Interviewer: The target is a fluoroacetyl-CoA-specific thioesterase-like domain-containing protein from Carnobacteriaceae.

Target sequence: MFNTYEKIFTVKESETAEAVGSGSVPVLSTPHMIAYMENTAMDLISEELNETDTSVGVLINVNHLAPTAVNKVVSVEAKQTDKSGKEYTYEIKAYVDEKLIGKATHKRMIVDKEEFMKK

Starting minibinder: NPNVEIDREPLPPEEAARMGPMNRNFEVEAHPDGSYTIEYRALGTLWILRGASSREAMEALGEIDAEVQAEIAARQ

Structure prediction before any mutation:
């Protein structure tokens, strides 16, 4: 039985790619698409956390497959595919109008909140 | 960014062909010492970014990605 979670994001002007030295391309930047994906996985893993824990991302491998304009609605689905000790693995897919715009493999670790913050 | 070390090299031709012209592949790894490595593959090129913090590494990635997205758009 798989755990899945879906979130919806609307692309903001502040989340677009910027061209160095000249005009910008008004499409979703890869760093912000990664942020959507990680946010979705963070919400999914939150069901596994107690009050003293948090999760941290340790790996993401992303393919950004299509450009997405400002104001488009992005649907992000995260699916847990593995768990090994405190490490969780996710497959993440992002869609616009049923078109796959990105996909990722992502790993998160559950850590003690206080111990992590001491670092 | 002075805290991000950036290297670039061509992708092997067979890898570039498998990716296709539109795909951009990103691998971000956080290391135990808190540093980050980013590998970014696009337009037949590999960029390798090494940084001391998540914020710095992602900022440098965003600058490269913006240039790549502009180039892809110009080719369309």
């Amino acid at each position: 039985m798989f755990n899945t979670y879906e979130k919806i994001f609307t692309v903001k002007e502040s989340e677009t790619a910027e061209a160095v030295g000249s005009g910008s391309v008004p499409v979703l930047s890869t760093p912000h698409m990664i942020a959507y994906m990680e946010n979705t996985a963070m919400d999914l893993i939150s069901e596994e956390l107690n009050e003293t824990d948090t999760s941290v991302g340790v790996l993401i491998n992303v393919n950004h497959l299509a450009p997405t304009a400002v104001n488009k609605v992005v649907s992000v689905e995260a699916k847990q595919t593995d768990k090994s000790g405190k490490e969780y693995t996710y497959e993440i897919k992002a869609y616009v109008d049923e078109k796959l715009i990105g996909k990722a493999t992502h790993k998160r670790m559950i850590v003690d909140k206080e111990e992590f913050m001491k670092k | 960014n002075p805290n991000v070390e950036i290297d670039r090299e061509p992708l092997p031709p067979e890898e570039a062909a498998r990716m296709g012209p539109m795909n951009r592949n990103f691998e971000v790894e956080a290391h135990p010492d808190g540093s980050y490595t980013i590998e970014y593959r696009a337009l037949g090129t590999l960029w390798i970014l090494r940084g001391a913090s998540s914020r710095e590494a992602m900022e440098a990635l965003g600058e490269i990605d913006a240039e790549v997205q502009a180039e892809i758009a110009a080719r369309q």

Designer: All the structures and binding effects here are computed, not measured.

Interviewer: Is the binder weaker or stronger with Gly62Met and Glu67Val?

Designer: Neither, by prediction, so the start remains our reference. In the binder's second helix, Met62 reaches target Val20 and Pro31, where glycine only grazes Pro31. Val67 gives up glutamate's contact with Val20, so gain and loss may cancel.

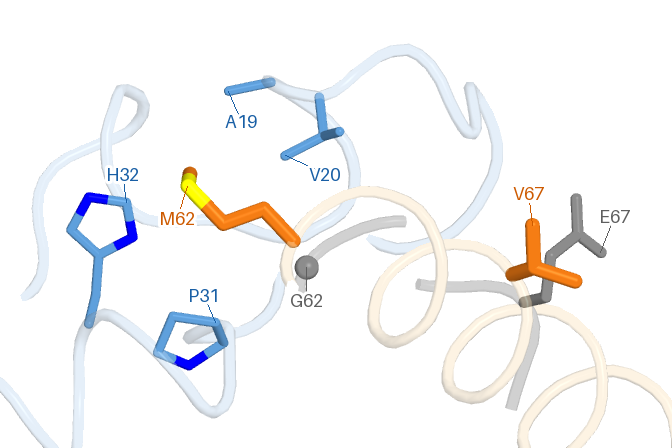
Gly62Met and Glu67Val near target Val20 and Pro31, with old side chains gray, new ones orange and target residues blue. In every panel, a dashed line is a polar contact in that particular model; a bond that most other predictions lack is treated as absent in the text.

Interviewer: Which direction does binding move with Ala70Glu?

Designer: Nowhere; the prediction stays flat. The longer helix side chain rests against target Val25, which alanine hardly reaches, but that loop contact seems to add little.

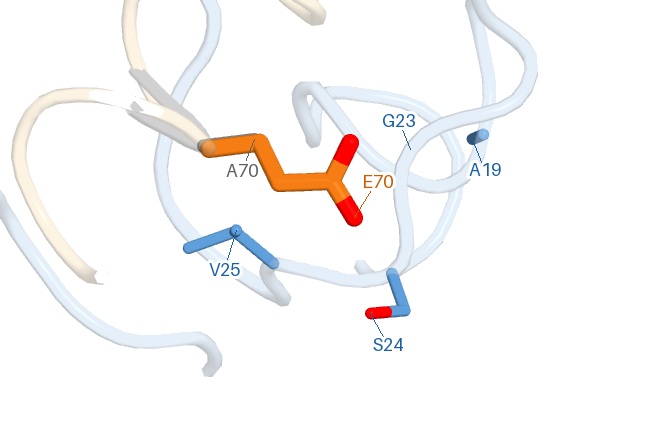
Ala70Glu beside target Ser24 and Val25.

Interviewer: Does Arg24Thr leave binding increased, decreased or unchanged?

Designer: Decreased, in the model. This residue in the binder's second strand keeps its backbone hydrogen bond to target His64 but no longer lies against that residue, probably because threonine is too short. Binder Asn23 also loses its hold on target Asn63.

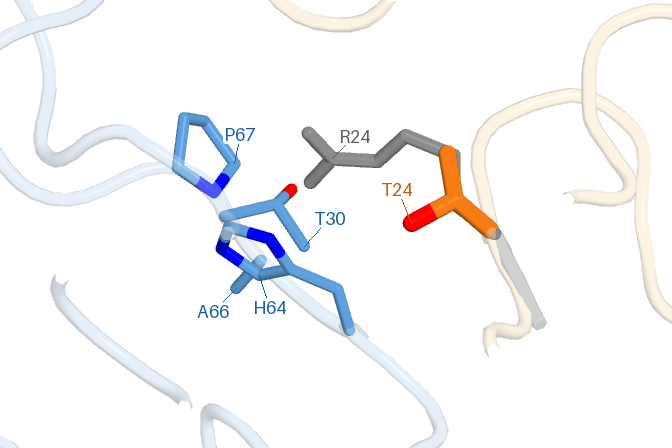
Arg24Thr near target Thr30 and His64.

Interviewer: Weaker or stronger with Met58Val and Glu63Asp?

Designer: Neither, as computed. Both helix side chains shorten: position 58 leaves target Pro31 and Ile34, and position 63 loses a faint touch on target Val20. Binder Phe26 and Asp65 pick up Ile34 and Pro31 respectively, perhaps compensating.

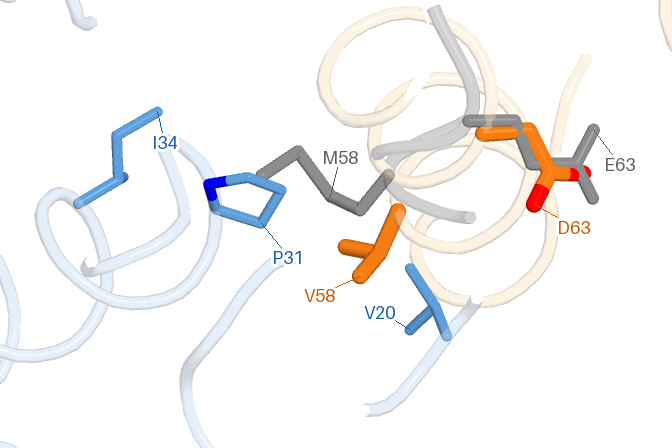
Met58Val and Glu63Asp with target Val20, Pro31 and Ile34.

Interviewer: Where does binding go with Asn23Asp and Arg24Tyr?

Designer: Sharply downward, in the prediction. In the loop before the binder's strand, Asp23 loses asparagine's hydrogen bond and contact with target Asn63. Tyr24 still touches target His64, but the backbone bond is gone. This end of the strand pairing may be fraying, though I cannot blame either replacement alone.

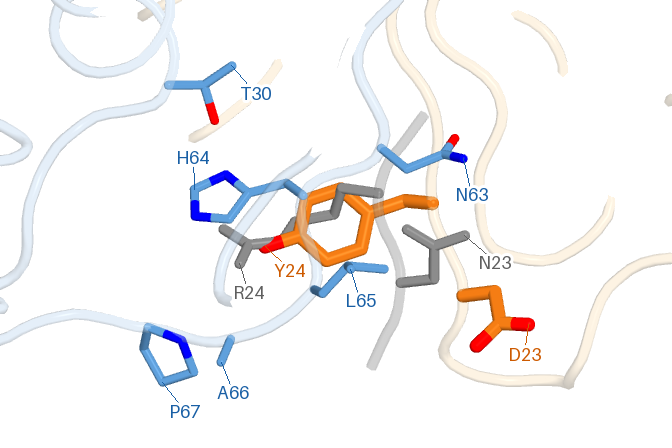
Asn23Asp and Arg24Tyr near target Asn63, His64 and Leu65.

Interviewer: How would you classify the effect of Glu27Val?

Designer: Predicted binding is increased, and this variant becomes the reference. On the binder's strand, glutamate touches target Leu59 and Asn61 and hydrogen-bonds to the latter; valine keeps only the contact with Asn61. Lost contacts don't explain a gain. Removing a charge beside the nonpolar Leu59 may help.

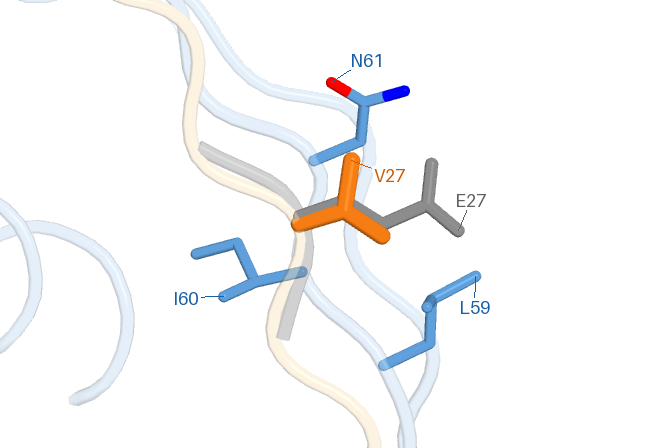
Glu27Val opposite target Leu59, Ile60 and Asn61.

Interviewer: Is it weaker or stronger with Phe26Tyr and Ala66Ile?

Designer: Weaker, as modelled. Tyr26 keeps phenylalanine's contacts and also presses against target Ile34 and Val62. On the helix, Ile66 keeps target Ala17 and trades Gly21 for Glu18 and Ala19. However, binder Asn23 and Gln69 lose hydrogen bonds to the target, so the added bulk may disturb the fit.

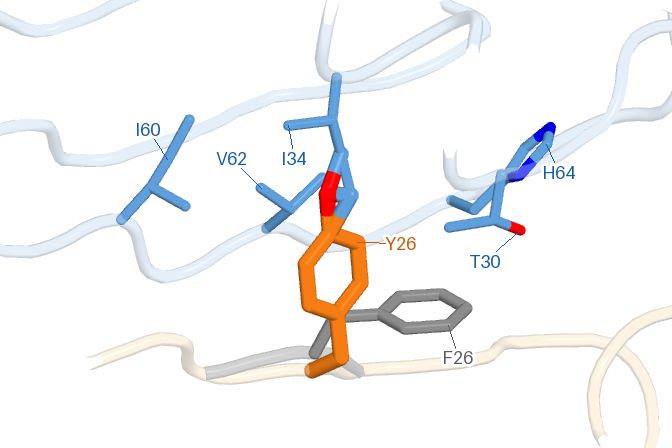
Phe26Tyr among target Thr30, Ile34 and Val62.

Interviewer: Which way does Asn23Glu move binding?

Designer: It is predicted to stay level. Glutamate still hydrogen-bonds to target Asn63, though it sits less snugly there. Negative charge at this loop position therefore seems tolerable.

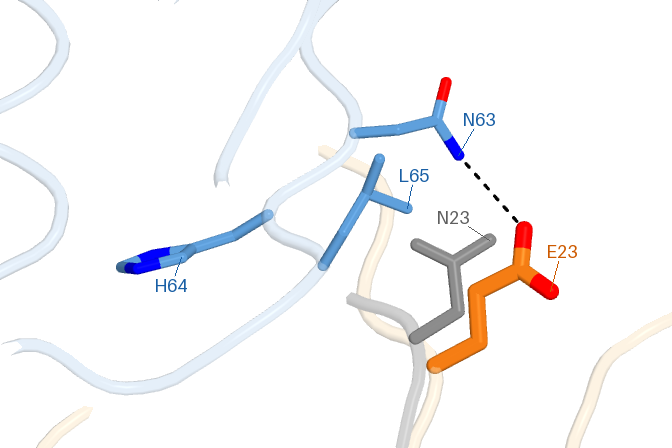
Asn23Glu beside target Asn63, His64 and Leu65.

Interviewer: Increased, decreased or unchanged with Arg24His and Ala30Tyr?

Designer: Computed binding is decreased. His24 keeps arginine's contacts and adds hydrogen bonds to target Thr30 and His64. At the strand's other end, Tyr30 stays paired with target Val58, touches Gly57 and bonds to Glu38. Binder Glu29 leaves target Leu59, but the contacts overall don't explain the decline.

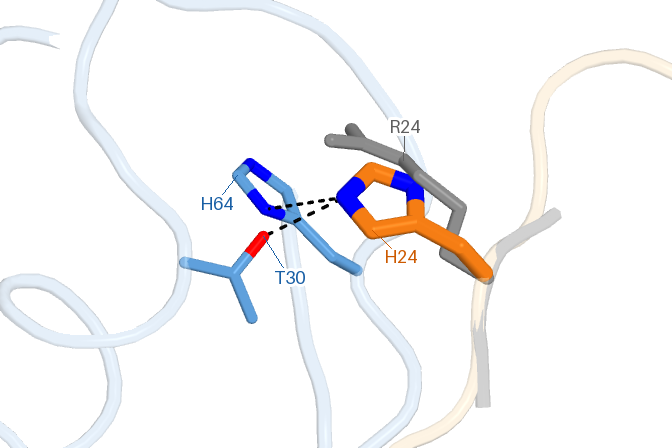
Arg24His with target Thr30 and His64.

Interviewer: Do Arg24Ser and Asn25Pro make it weaker or stronger?

Designer: Far weaker by prediction, and the binder cannot be placed reliably on the target. In the reference, Arg24 pairs with target His64, while Asn25 hydrogen-bonds to target Asn61, Asn63 and the Val62 backbone. Proline lacks asparagine's polar groups and fits strands poorly, so it may break the pairing, though serine could contribute.

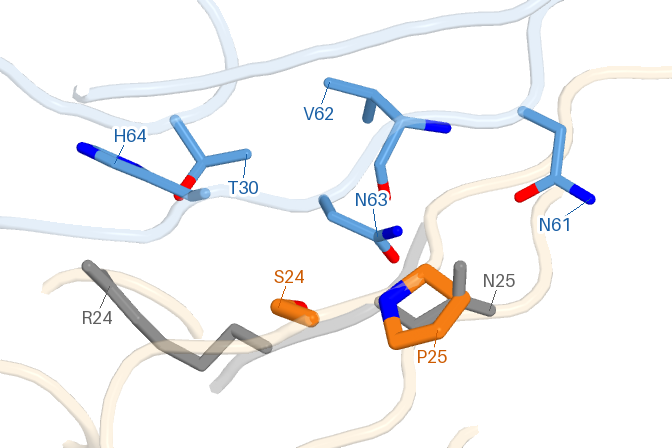
Arg24Ser and Asn25Pro with target Asn61 through His64.

Interviewer: Which direction with Val27Ala?

Designer: Expected binding stays flat, and Val27 is retained. Alanine only skims target Ile60 and Asn61, yet does about as well. That suggests valine's advantage over glutamate owes more to glutamate's removal than to valine's own contact with Asn61.

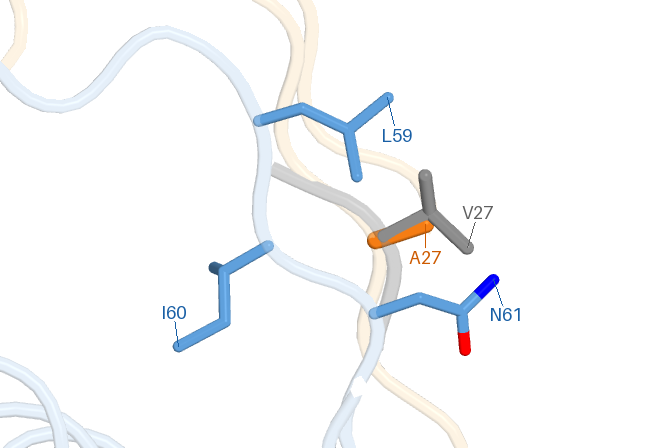
Val27Ala opposite target Leu59, Ile60 and Asn61.

Interviewer: How do you classify Met58Leu with Leu61Trp?

Designer: As a predicted decrease. Leu58 loses methionine's contacts with target Pro31 and Ile34, while Trp61 spreads beyond Pro31 onto Thr30 and Ile34. The earlier Val58 variant tolerates a similar loss, so I suspect tryptophan crowds the target helix, but nothing isolates it.

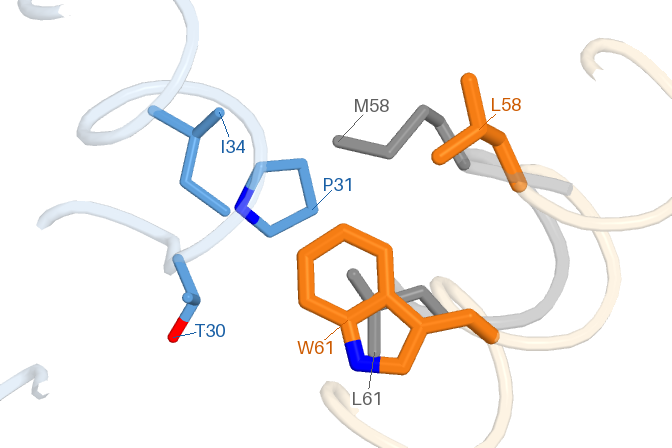
Met58Leu and Leu61Trp near target Thr30, Pro31 and Ile34.

Interviewer: Weaker or stronger with Phe26Val and Ala66Leu?

Designer: Stronger, in the model, and both join Val27 in the reference. Val26 keeps the backbone bond to target Val62 and touches Ile34 instead of Thr30. Leu66 keeps target Ala17 and exchanges Gly21 for Glu18. A smaller residue at 26 may let the strand settle, or leucine may suit that target loop; I cannot separate them.

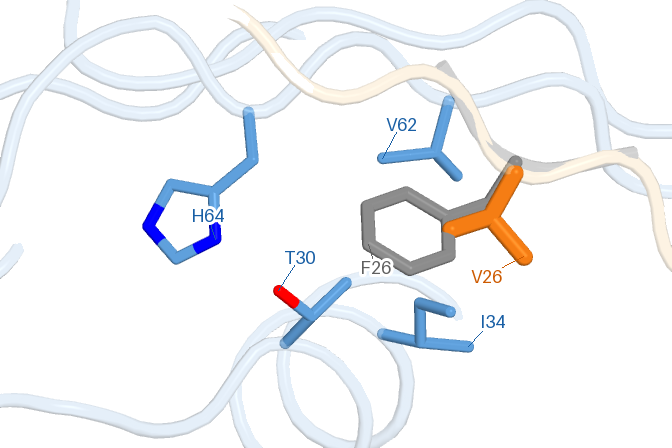
Phe26Val among target Thr30, Ile34 and Val62.

Interviewer: Where do Val27Tyr and Gly62Trp take binding?

Designer: Nowhere, by prediction. Tyr27 adds target Leu59 to the Asn61 contact, and Trp62 covers target Ala19, Val20, Ser29 and His32, beyond glycine's reach. Meanwhile binder Met58, Leu61 and Gln69 lose contacts, perhaps offsetting the new aromatic surface.

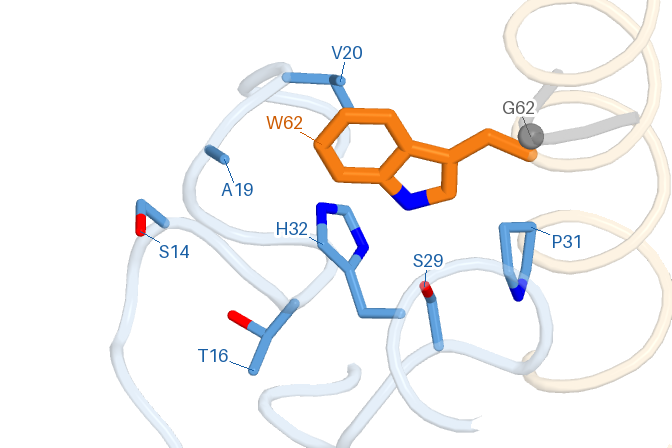
Gly62Trp near target Ala19, Val20, Ser29 and His32.

Interviewer: Is binding increased, decreased or unchanged with Met58Phe and Gln69Met?

Designer: Essentially unchanged, as computed. Phe58 leaves target Pro31 and only brushes Ile34. Met69 stays against target Ala17 but loses glutamine's hydrogen bond to the Leu28 backbone. These helix contacts seem dispensable, although a new bond from binder Arg24 to target Thr30 may compensate.

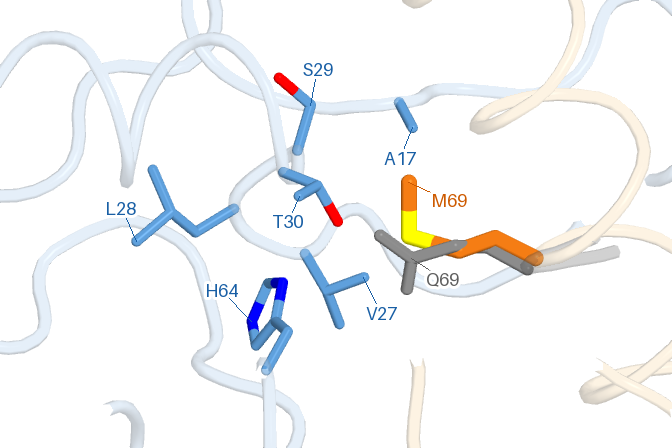
Gln69Met beside target Ala17 and Leu28.

Interviewer: Weaker or stronger with Val26Ala and Gly51Ala?

Designer: Stronger, by prediction, so both are carried forward. Ala26 gives up target Ile34 and keeps the backbone bond to Val62. Position 51, in the binder's fourth strand, has no lasting target contact before or after. The contacts don't explain the gain; the smaller Ala26 might ease the fit, or Ala51 might steady the fold.

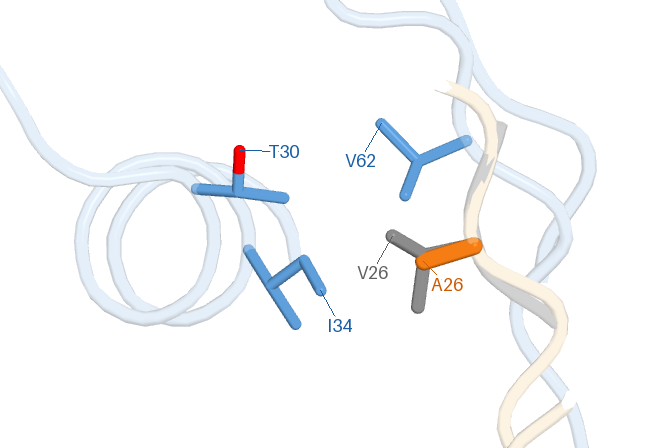
Val26Ala near target Thr30, Ile34 and Val62.

Interviewer: Which design comes out best overall?

Designer: That one, carrying Phe26Ala, Glu27Val, Gly51Ala and Ala66Leu relative to the start. Its predicted binding is far better, and its interface is modelled with confidence.

Its sequence: NPNVEIDREPLPPEEAARMGPMNRNAVVEAHPDGSYTIEYRALGTLWILRAASSREAMEALGEIDLEVQAEIAARQ

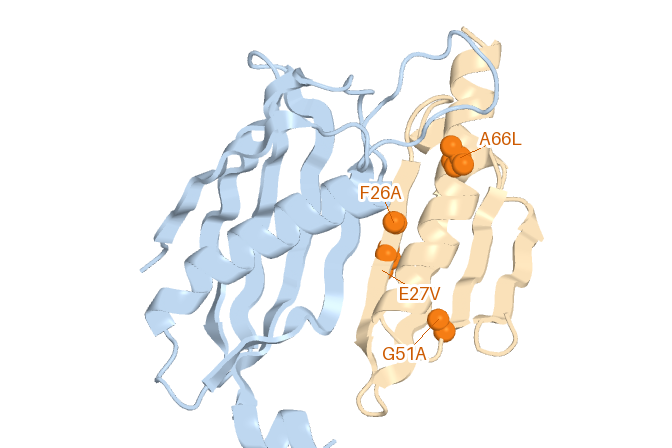
The whole final complex, with the target pale blue, the binder pale orange and side chains that differ from the start as orange spheres.

Interviewer: What does this target want from a binder?

Designer: The predictions favor a strand whose positions 24, 26, 28 and 30 pair backbone to backbone with target His64, Val62, Ile60 and Val58. Along it, they favor the long Arg24 against His64, the polar Asn25 between target Asn61 and Asn63, and an uncharged residue at 27. A small side chain at 26 also looks preferable, though that evidence comes only from paired replacements.

On the helix, the best model sets nonpolar Met58 and Leu61 against the target's Pro31 and Ile34 patch, bonds Asp65 to target Thr30, and lays Leu66 against target Ala17 and Glu18. Binder Val28 and Asp65 are never varied, so their roles rest on contacts alone.

Every variant replacing Arg24 is predicted to bind worse, as are the pairs containing Pro25, Tyr26 or Trp61. Avoid adding bulk merely to gain contacts: the predictions favor an undisturbed strand pairing.